Mutating a nanobody against the RNA-binding protein YhbY

The nanobody covered a basic helix near the N-terminus of YhbY, a ribosome assembly RNA-binding protein from Gammaproteobacteria. This surface offered lysines, arginines and histidines around an exposed glycine, with a loop glutamate and a short stretch of strand alongside.

Target sequence: MELNGKQKRHLRGLGHELHPLVTIAGKGLSESVLAELDQTLEHHELIKVKISAGERDEKKALIAEMVEKSKATLVQTIGHTALLYRKAQQPKLQVPKK

Starting nanobody: QVQLVESGGGLVQPGGSLRLSCAASGFTVSEAYMYWVRQAPGKGPEWLSHMDEDGDFIKYTDSVKGRFTISRDNAKNTLYLQMNSLKPDDTAVYYCVADVDDDDPIYYWGQGTQVTVSS

Predicted complex (target, then binder):
Amino acid sequence: MELNGKQKRHLRGLGHELHPLVTIAGKGLSESVLAELDQTLEHHELIKVKISAGERDEKKALIAEMVEKSKATLVQTIGHTALLYRKAQQPKLQVPKK
Amino acid sequence: QVQLVESGGGLVQPGGSLRLSCAASGFTVSEAYMYWVRQAPGKGPEWLSHMDEDGDFIKYTDSVKGRFTISRDNAKNTLYLQMNSLKPDDTAVYYCVADVDDDDPIYYWGQGTQVTVSS
């Protein structure tokens, strides 16, 4: 899914009040963590994920894998938190049109 | 060069009103995602309200909903925050913030204007 600048800015705006719903620990993306992520994205569409990786390179790698496997869009990274968006089959968020 | 200059802060009694202004230059407010953010002493920033580029998506945090109104005047390139029914807890420095970047957020912040609500 390709988001434009207006859409990304809107999602960033909605994200400021969100608290992390999913945490990715040092063992990375187990099948159960990926299932939790998928369910959370389908229910909320826009979520924050806390990444408990030690080093910057490990954090970047986990984010990249998470984005690839979840088919979500990375909207923003804030410290150890990633803001992810994936449109649900029954969409809940209003997003500006292109 | 992007600039945001807030004004209209001051000392006001509880229950009073103030209107904050944010004069923008170096970009057009209708091409940016605009915010009001406040920071009280010893607290982190609180993202109070935002308005999208087209003015179609406006949101308020719960603590100010019904009391504060975000608006803009595109001809003056100025964002506003009307603050009614002010409470001591509203005491803070108020910042105008602009998000104009497509991919990585680069937030432009004004210098802030002090609002003090006290008897």

All structures and all shifts in binding came from computation, and none was checked by experiment. Residues are numbered sequentially along each chain, not by an antibody scheme. Every mutation was made in the binder, and each mutant was compared with the parent sequence, the best design up to that point.

1. Asp102Ser and Tyr107Asn were made in CDR3. Asp102 had touched target Gly5 and formed a salt bridge with Arg9, while Tyr107 had hydrogen-bonded to target His16 and Gln76. Computed binding fell sharply. No reliable complex emerged, and the loss of either the charge or the ring could have been responsible.

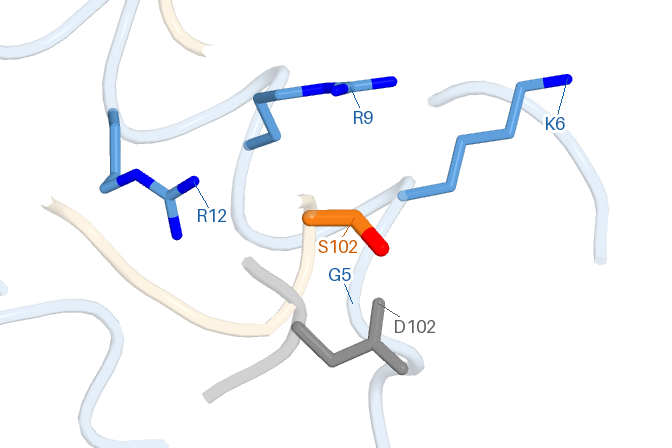
Asp102Ser near target Gly5, Lys6, Arg9 and Arg12, with the old side chain gray, the new one orange and target residues blue. Here and below, any dashes link polar atoms that lie close in one sampled model; the text follows the consensus of the predictions, so the two can differ.

2. Tyr35Asp replaced a CDR1 ring that lay against target Gly13 and His16, hydrogen-bonding to the glycine backbone and to the histidine. The mutant ranked far worse and could not be placed with confidence. Glycine leaves room for a large partner, and aspartate was probably too short to fill it.

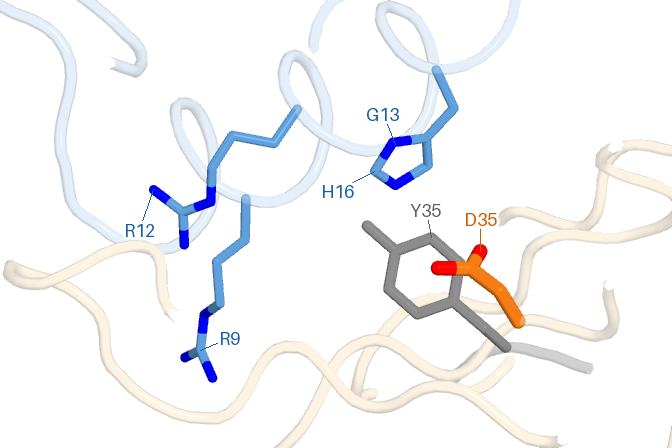
Tyr35Asp with target Arg9, Arg12, Gly13 and His16.

3. Tyr33Trp was combined with Phe57Tyr. Tyr33, in CDR1, had contacted target Arg9, His10 and Gly13, and Phe57, in CDR2, had met target His10, Gln94, Val95 and Pro96. The calculation strongly disfavored the pair and left its position uncertain. The added bulk may have crowded the helix around His10.

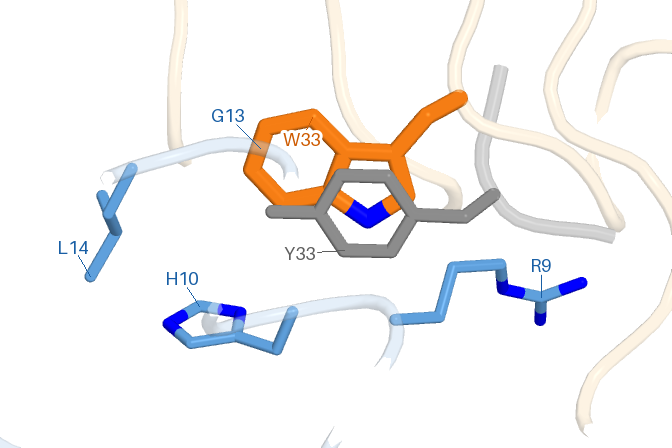
Tyr33Trp with target Arg9, His10, Gly13 and Leu14.

4. Asp54Pro and Asp101Ser replaced a CDR2 residue that formed a salt bridge with target Lys6 and a CDR3 residue that made backbone hydrogen bonds to target Arg9 and Arg12. Computed binding hardly moved, and the parent sequence was kept. Pro54 made no lasting contact, and several surrounding contacts shifted. Ser101 retained the hydrogen bonds, presumably because they depended on the main chain.

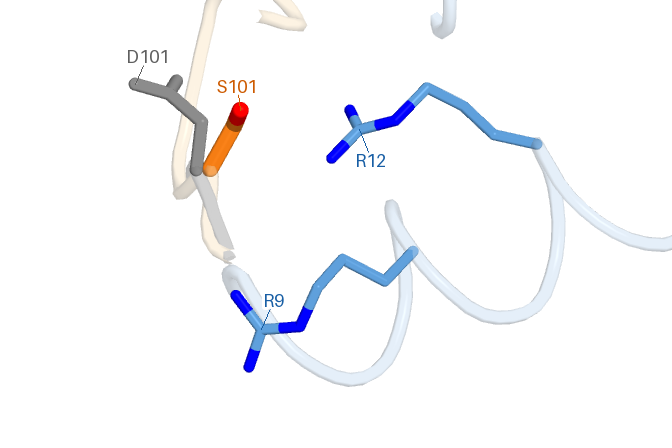
Asp101Ser with target Arg9 and Arg12.

5. Pro105Asn altered a CDR3 residue resting against target Arg12 and Gln76. The mutant ranked about the same and was not retained. Asn105 touched only Gln76, suggesting that the proline's contact with the arginine mattered little.

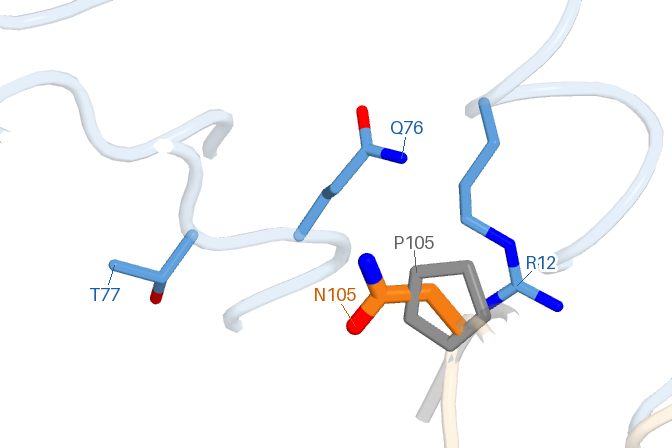
Pro105Asn with target Arg12, Gln76 and Thr77.

6. Asp54Gly and Asp101Asn again changed the salt-bridge partner of target Lys6 and the backbone partner of target Arg9 and Arg12. Computed binding went down. Asn101 kept its hydrogen bonds, but Gly54 lost contact, and the bonds from binder Tyr35 to target His16 and from binder Val100 to target Arg9 disappeared. A more flexible CDR2 may have contributed, although neither mutation was tested alone.

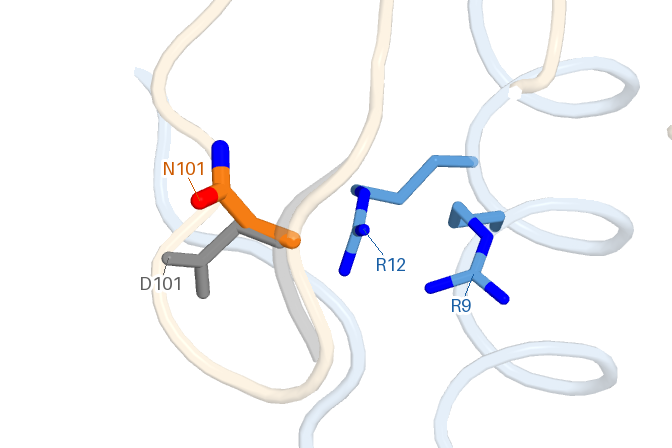
Asp101Asn with target Arg9 and Arg12.

7. His50Tyr and Glu53Gln both lay in CDR2, where His50 had touched target Gly13, and Glu53 had leaned on target Lys6 and paired with Arg9. Together they were predicted to weaken binding greatly, with no dependable structure. Crowding at the glycine and loss of the salt bridge were both plausible causes.

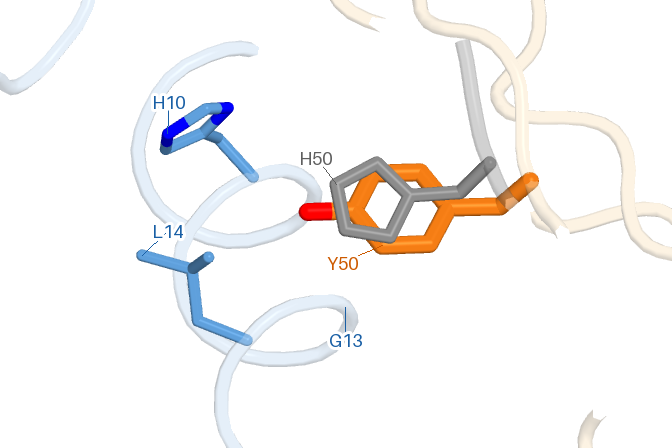
His50Tyr with target His10, Gly13 and Leu14.

8. Pro105Leu and Tyr107Met replaced the proline beside target Arg12 and Gln76 and the tyrosine bonded to target His16 and Gln76. The mutant ranked far worse, and its binding mode was unresolved. Methionine lacks the ring and hydroxyl of tyrosine, a possible explanation, though the leucine could not be excluded.

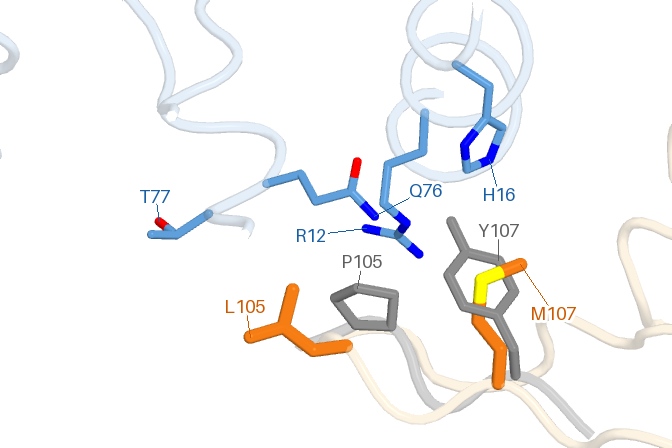
Tyr107Met and Pro105Leu with target Arg12, His16, Gln76 and Thr77.

9. Lys59Trp and Tyr107Asp changed the CDR2 lysine paired with target Glu17 and the tyrosine lying against target His16. Computed binding dropped steeply, and no trustworthy contacts could be assigned. Removing a positive charge and adding a negative one may have suited this end of the site poorly, given the nearby glutamate.

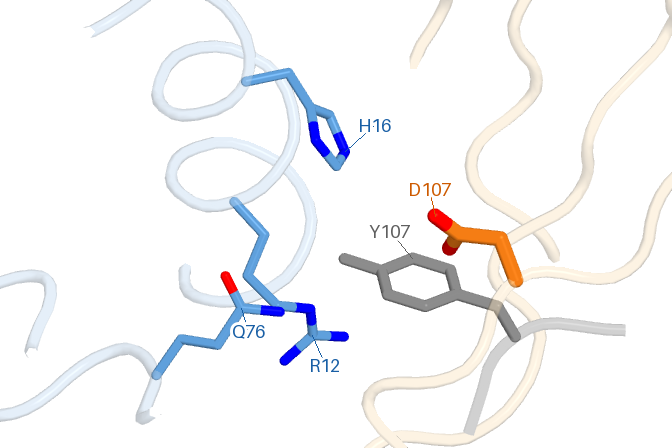
Tyr107Asp with target Arg12, His16 and Gln76.

10. Asp101Ser was paired with Pro105Gly. Asp101 had bonded through its backbone to target Arg9 and Arg12, and Pro105 had touched target Arg12 and Gln76. The calculation favored this mutant, which became the parent sequence. Ser101 kept the backbone bonds, Gly105 only grazed the target, and binder Tyr35, Glu53 and Val100 each lost some contact. The contacts did not explain the gain; the loop may have adopted a less strained shape.

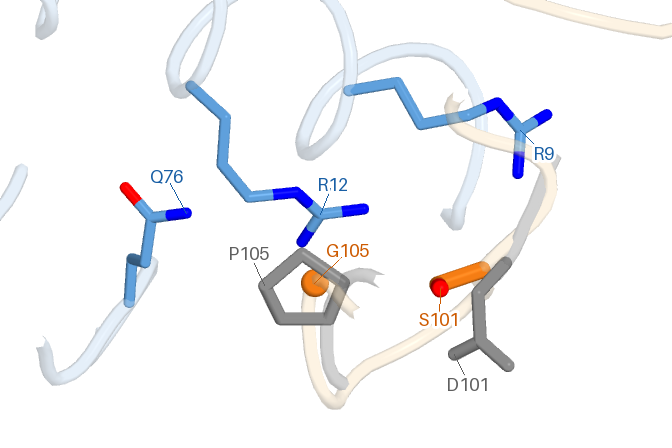
Asp101Ser and Pro105Gly with target Arg9, Arg12 and Gln76.

11. Gly105Ile put a branched side chain where glycine had scarcely reached target Arg12 and Gln76. The ranking was essentially unchanged, so glycine stayed. Ile105 contacted both residues and some helix contacts returned, but binder Asp103 lost its salt bridge to target Lys8, and binder Tyr107 its bond to Gln76. Gains and losses apparently cancelled.

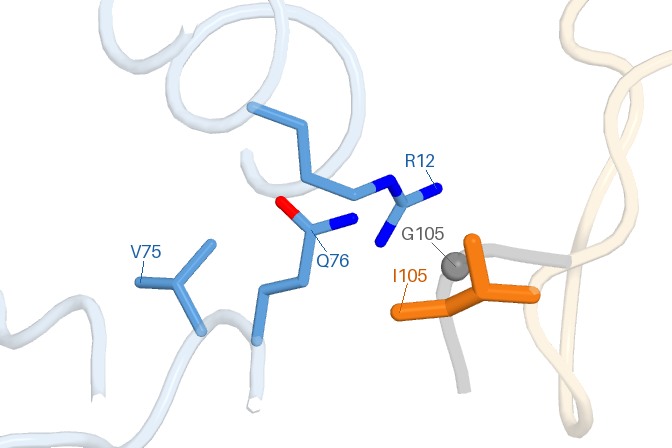
Gly105Ile with target Arg12, Val75 and Gln76.

12. Tyr33Leu removed a ring that touched target Arg9 and His10 and hydrogen-bonded to the latter. Computed binding went up, and the mutation was carried forward. Leu33 touched only Arg9, and binder Phe57 left target Gln94. However, binder Tyr35 regained its bond to target His16, while binder Glu53 and Lys59 settled against target Lys6 and Leu14, respectively. A smaller but still hydrophobic residue probably let its neighbors fit more closely.

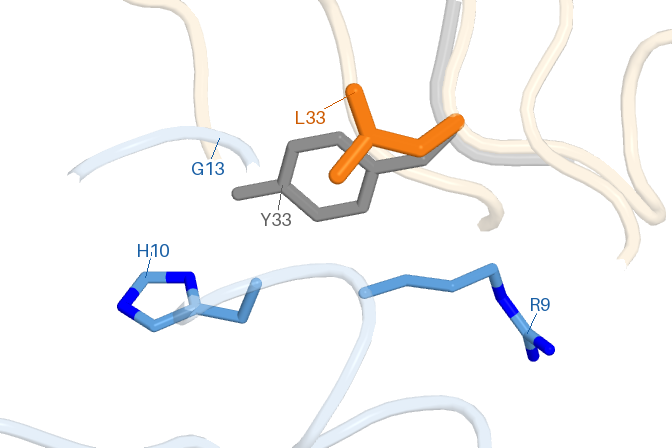
Tyr33Leu with target Arg9, His10 and Gly13.

13. Tyr35Asp was combined with Asp99Tyr. Tyr35 had covered target Gly13 and His16, while Asp99, in CDR3, had touched target Arg9 and formed a salt bridge with Arg12. This mutant ranked far worse and yielded no convincing complex. Tyr35Asp had been strongly disfavored alone, so the effect of Asp99Tyr could not be judged.

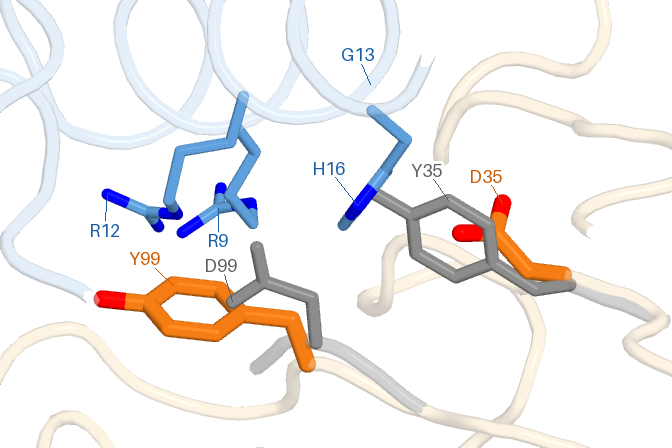
Tyr35Asp and Asp99Tyr, laid onto the earlier design's pose, with target Arg9, Arg12, Gly13 and His16.

14. Tyr35Val substituted a small hydrophobic residue for the ring over target Gly13 and His16. It was predicted to weaken binding severely. Val35 made no persistent contact, and a new hydrogen bond from binder Asp52 to target His10 did not compensate. Since charged and nonpolar replacements fared alike, the position probably needed the reach and hydrogen bonding of tyrosine.

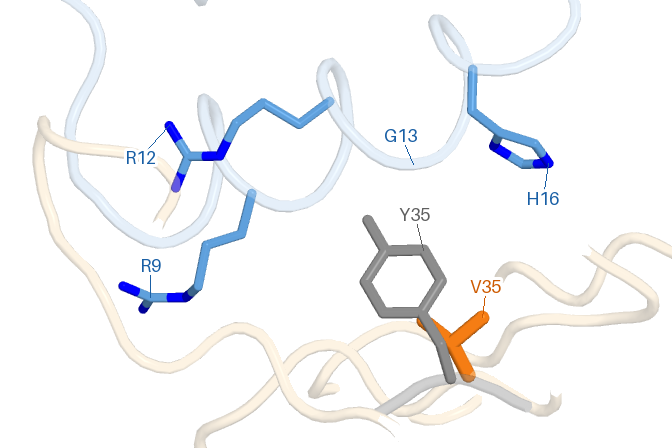
Tyr35Val with target Arg9, Arg12, Gly13 and His16.

15. Ser101Arg and Tyr107Phe altered the backbone partner of target Arg9 and Arg12 and the hydrogen-bond partner of target His16 and Gln76. The calculation disfavored them. Arg101 only brushed the arginines, and Phe107 lay against Arg12 and His16 without hydrogen bonds. Charge repulsion, the missing hydroxyl or both may have been at work.

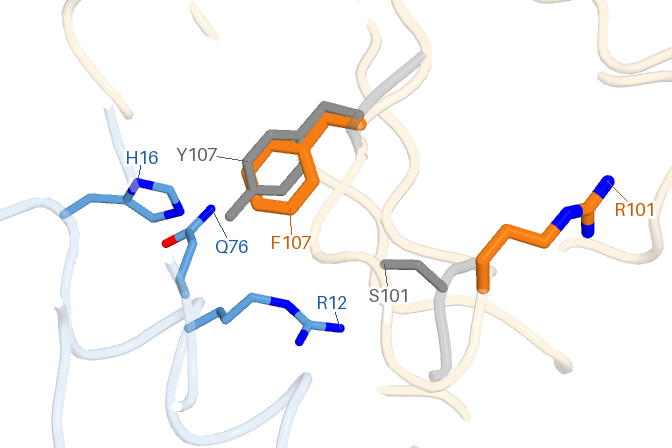
Tyr107Phe and Ser101Arg with target Arg12, His16 and Gln76.

16. Leu33Ser and Phe57Tyr changed the leucine against target Arg9 and the ring that now met target His10 and Leu14. The mutant ranked worse. Tyr57 kept those contacts, but Ser33 hardly reached the helix, and binder Tyr35 lost its bond to target His16. Serine may have been too small, although Phe57Tyr, also present in mutant 3, could have carried its own cost.

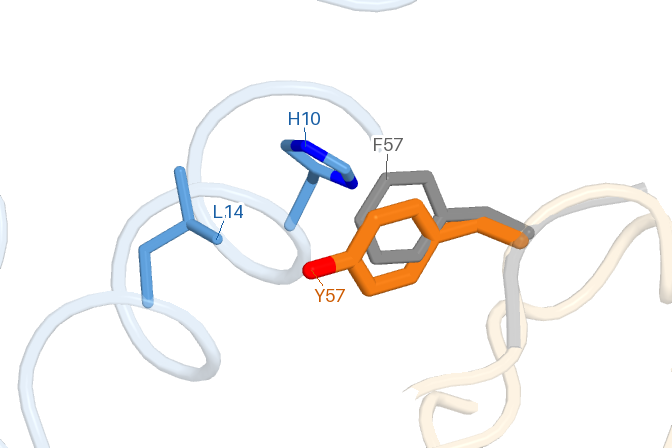
Phe57Tyr with target His10 and Leu14.

17. Asp102Glu and Ile106Pro were made in CDR3. Asp102 had touched target Gly5 and paired with Arg9, whereas Ile106 had no stable target contact. The pair was predicted to strengthen binding and was kept. Glu102 preserved the salt bridge and Pro106 remained out of contact, but binder Asp104 now touched target Gln76 and hydrogen-bonded to the backbone of Thr77. Either mutation may have turned the loop toward the strand.

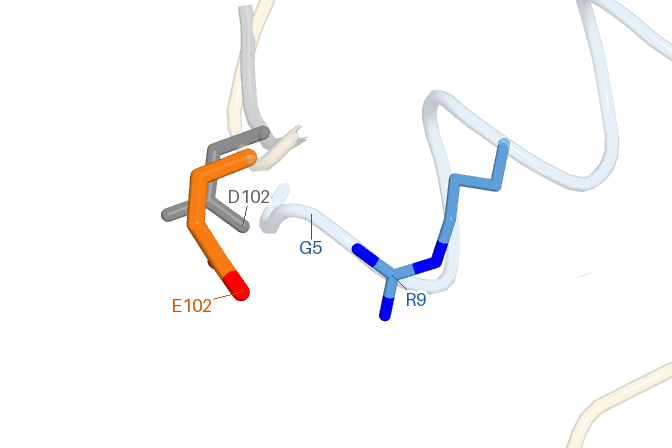
Asp102Glu with target Gly5 and Arg9.

Mutant 17 was the best design overall, carrying Tyr33Leu, Asp101Ser, Asp102Glu, Pro105Gly and Ile106Pro. It ranked far better than the starting nanobody, and its interface was predicted with confidence.

Final nanobody: QVQLVESGGGLVQPGGSLRLSCAASGFTVSEALMYWVRQAPGKGPEWLSHMDEDGDFIKYTDSVKGRFTISRDNAKNTLYLQMNSLKPDDTAVYYCVADVSEDDGPYYWGQGTQVTVSS

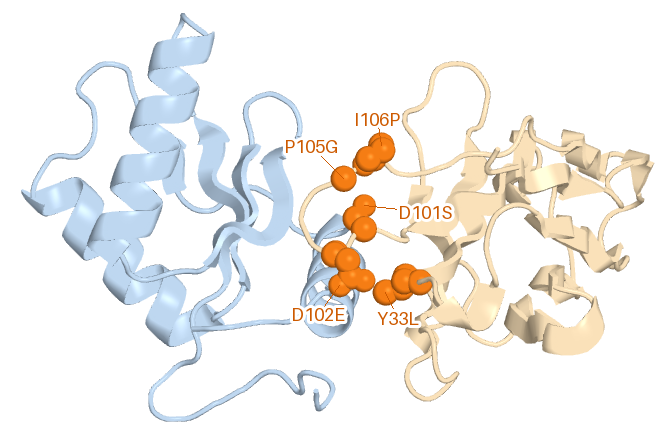
The final complex, with the target pale blue, the binder pale orange and side chains that differ from the start as orange spheres.

Against this target, the predictions favored a binder with acidic residues facing the basic helix: Glu53, Asp54, Asp99, Glu102 and Asp103 met target Lys6, Lys8, Arg9 and Arg12, although none was tested alone. Farther along, binder Tyr35 and His50 covered target Gly13, binder Tyr35, Trp47 and Tyr107 surrounded target His16, and binder Lys59 and Thr61 engaged target Glu17. The calculation also preferred a medium hydrophobic residue at binder position 33, and a CDR3 that offered backbone hydrogen bonds at Ser101 and reached the strand through Asp104. Position 105 tolerated varied side chains.

The clearest change to avoid was shortening binder Tyr35. Every mutant lacking Tyr107 was also disfavored, as were those with arginine at 101, a neutral residue at 53, 59, 99 or 102, or a larger aromatic residue at 33, 50 or 57, though all of these results came from paired mutations.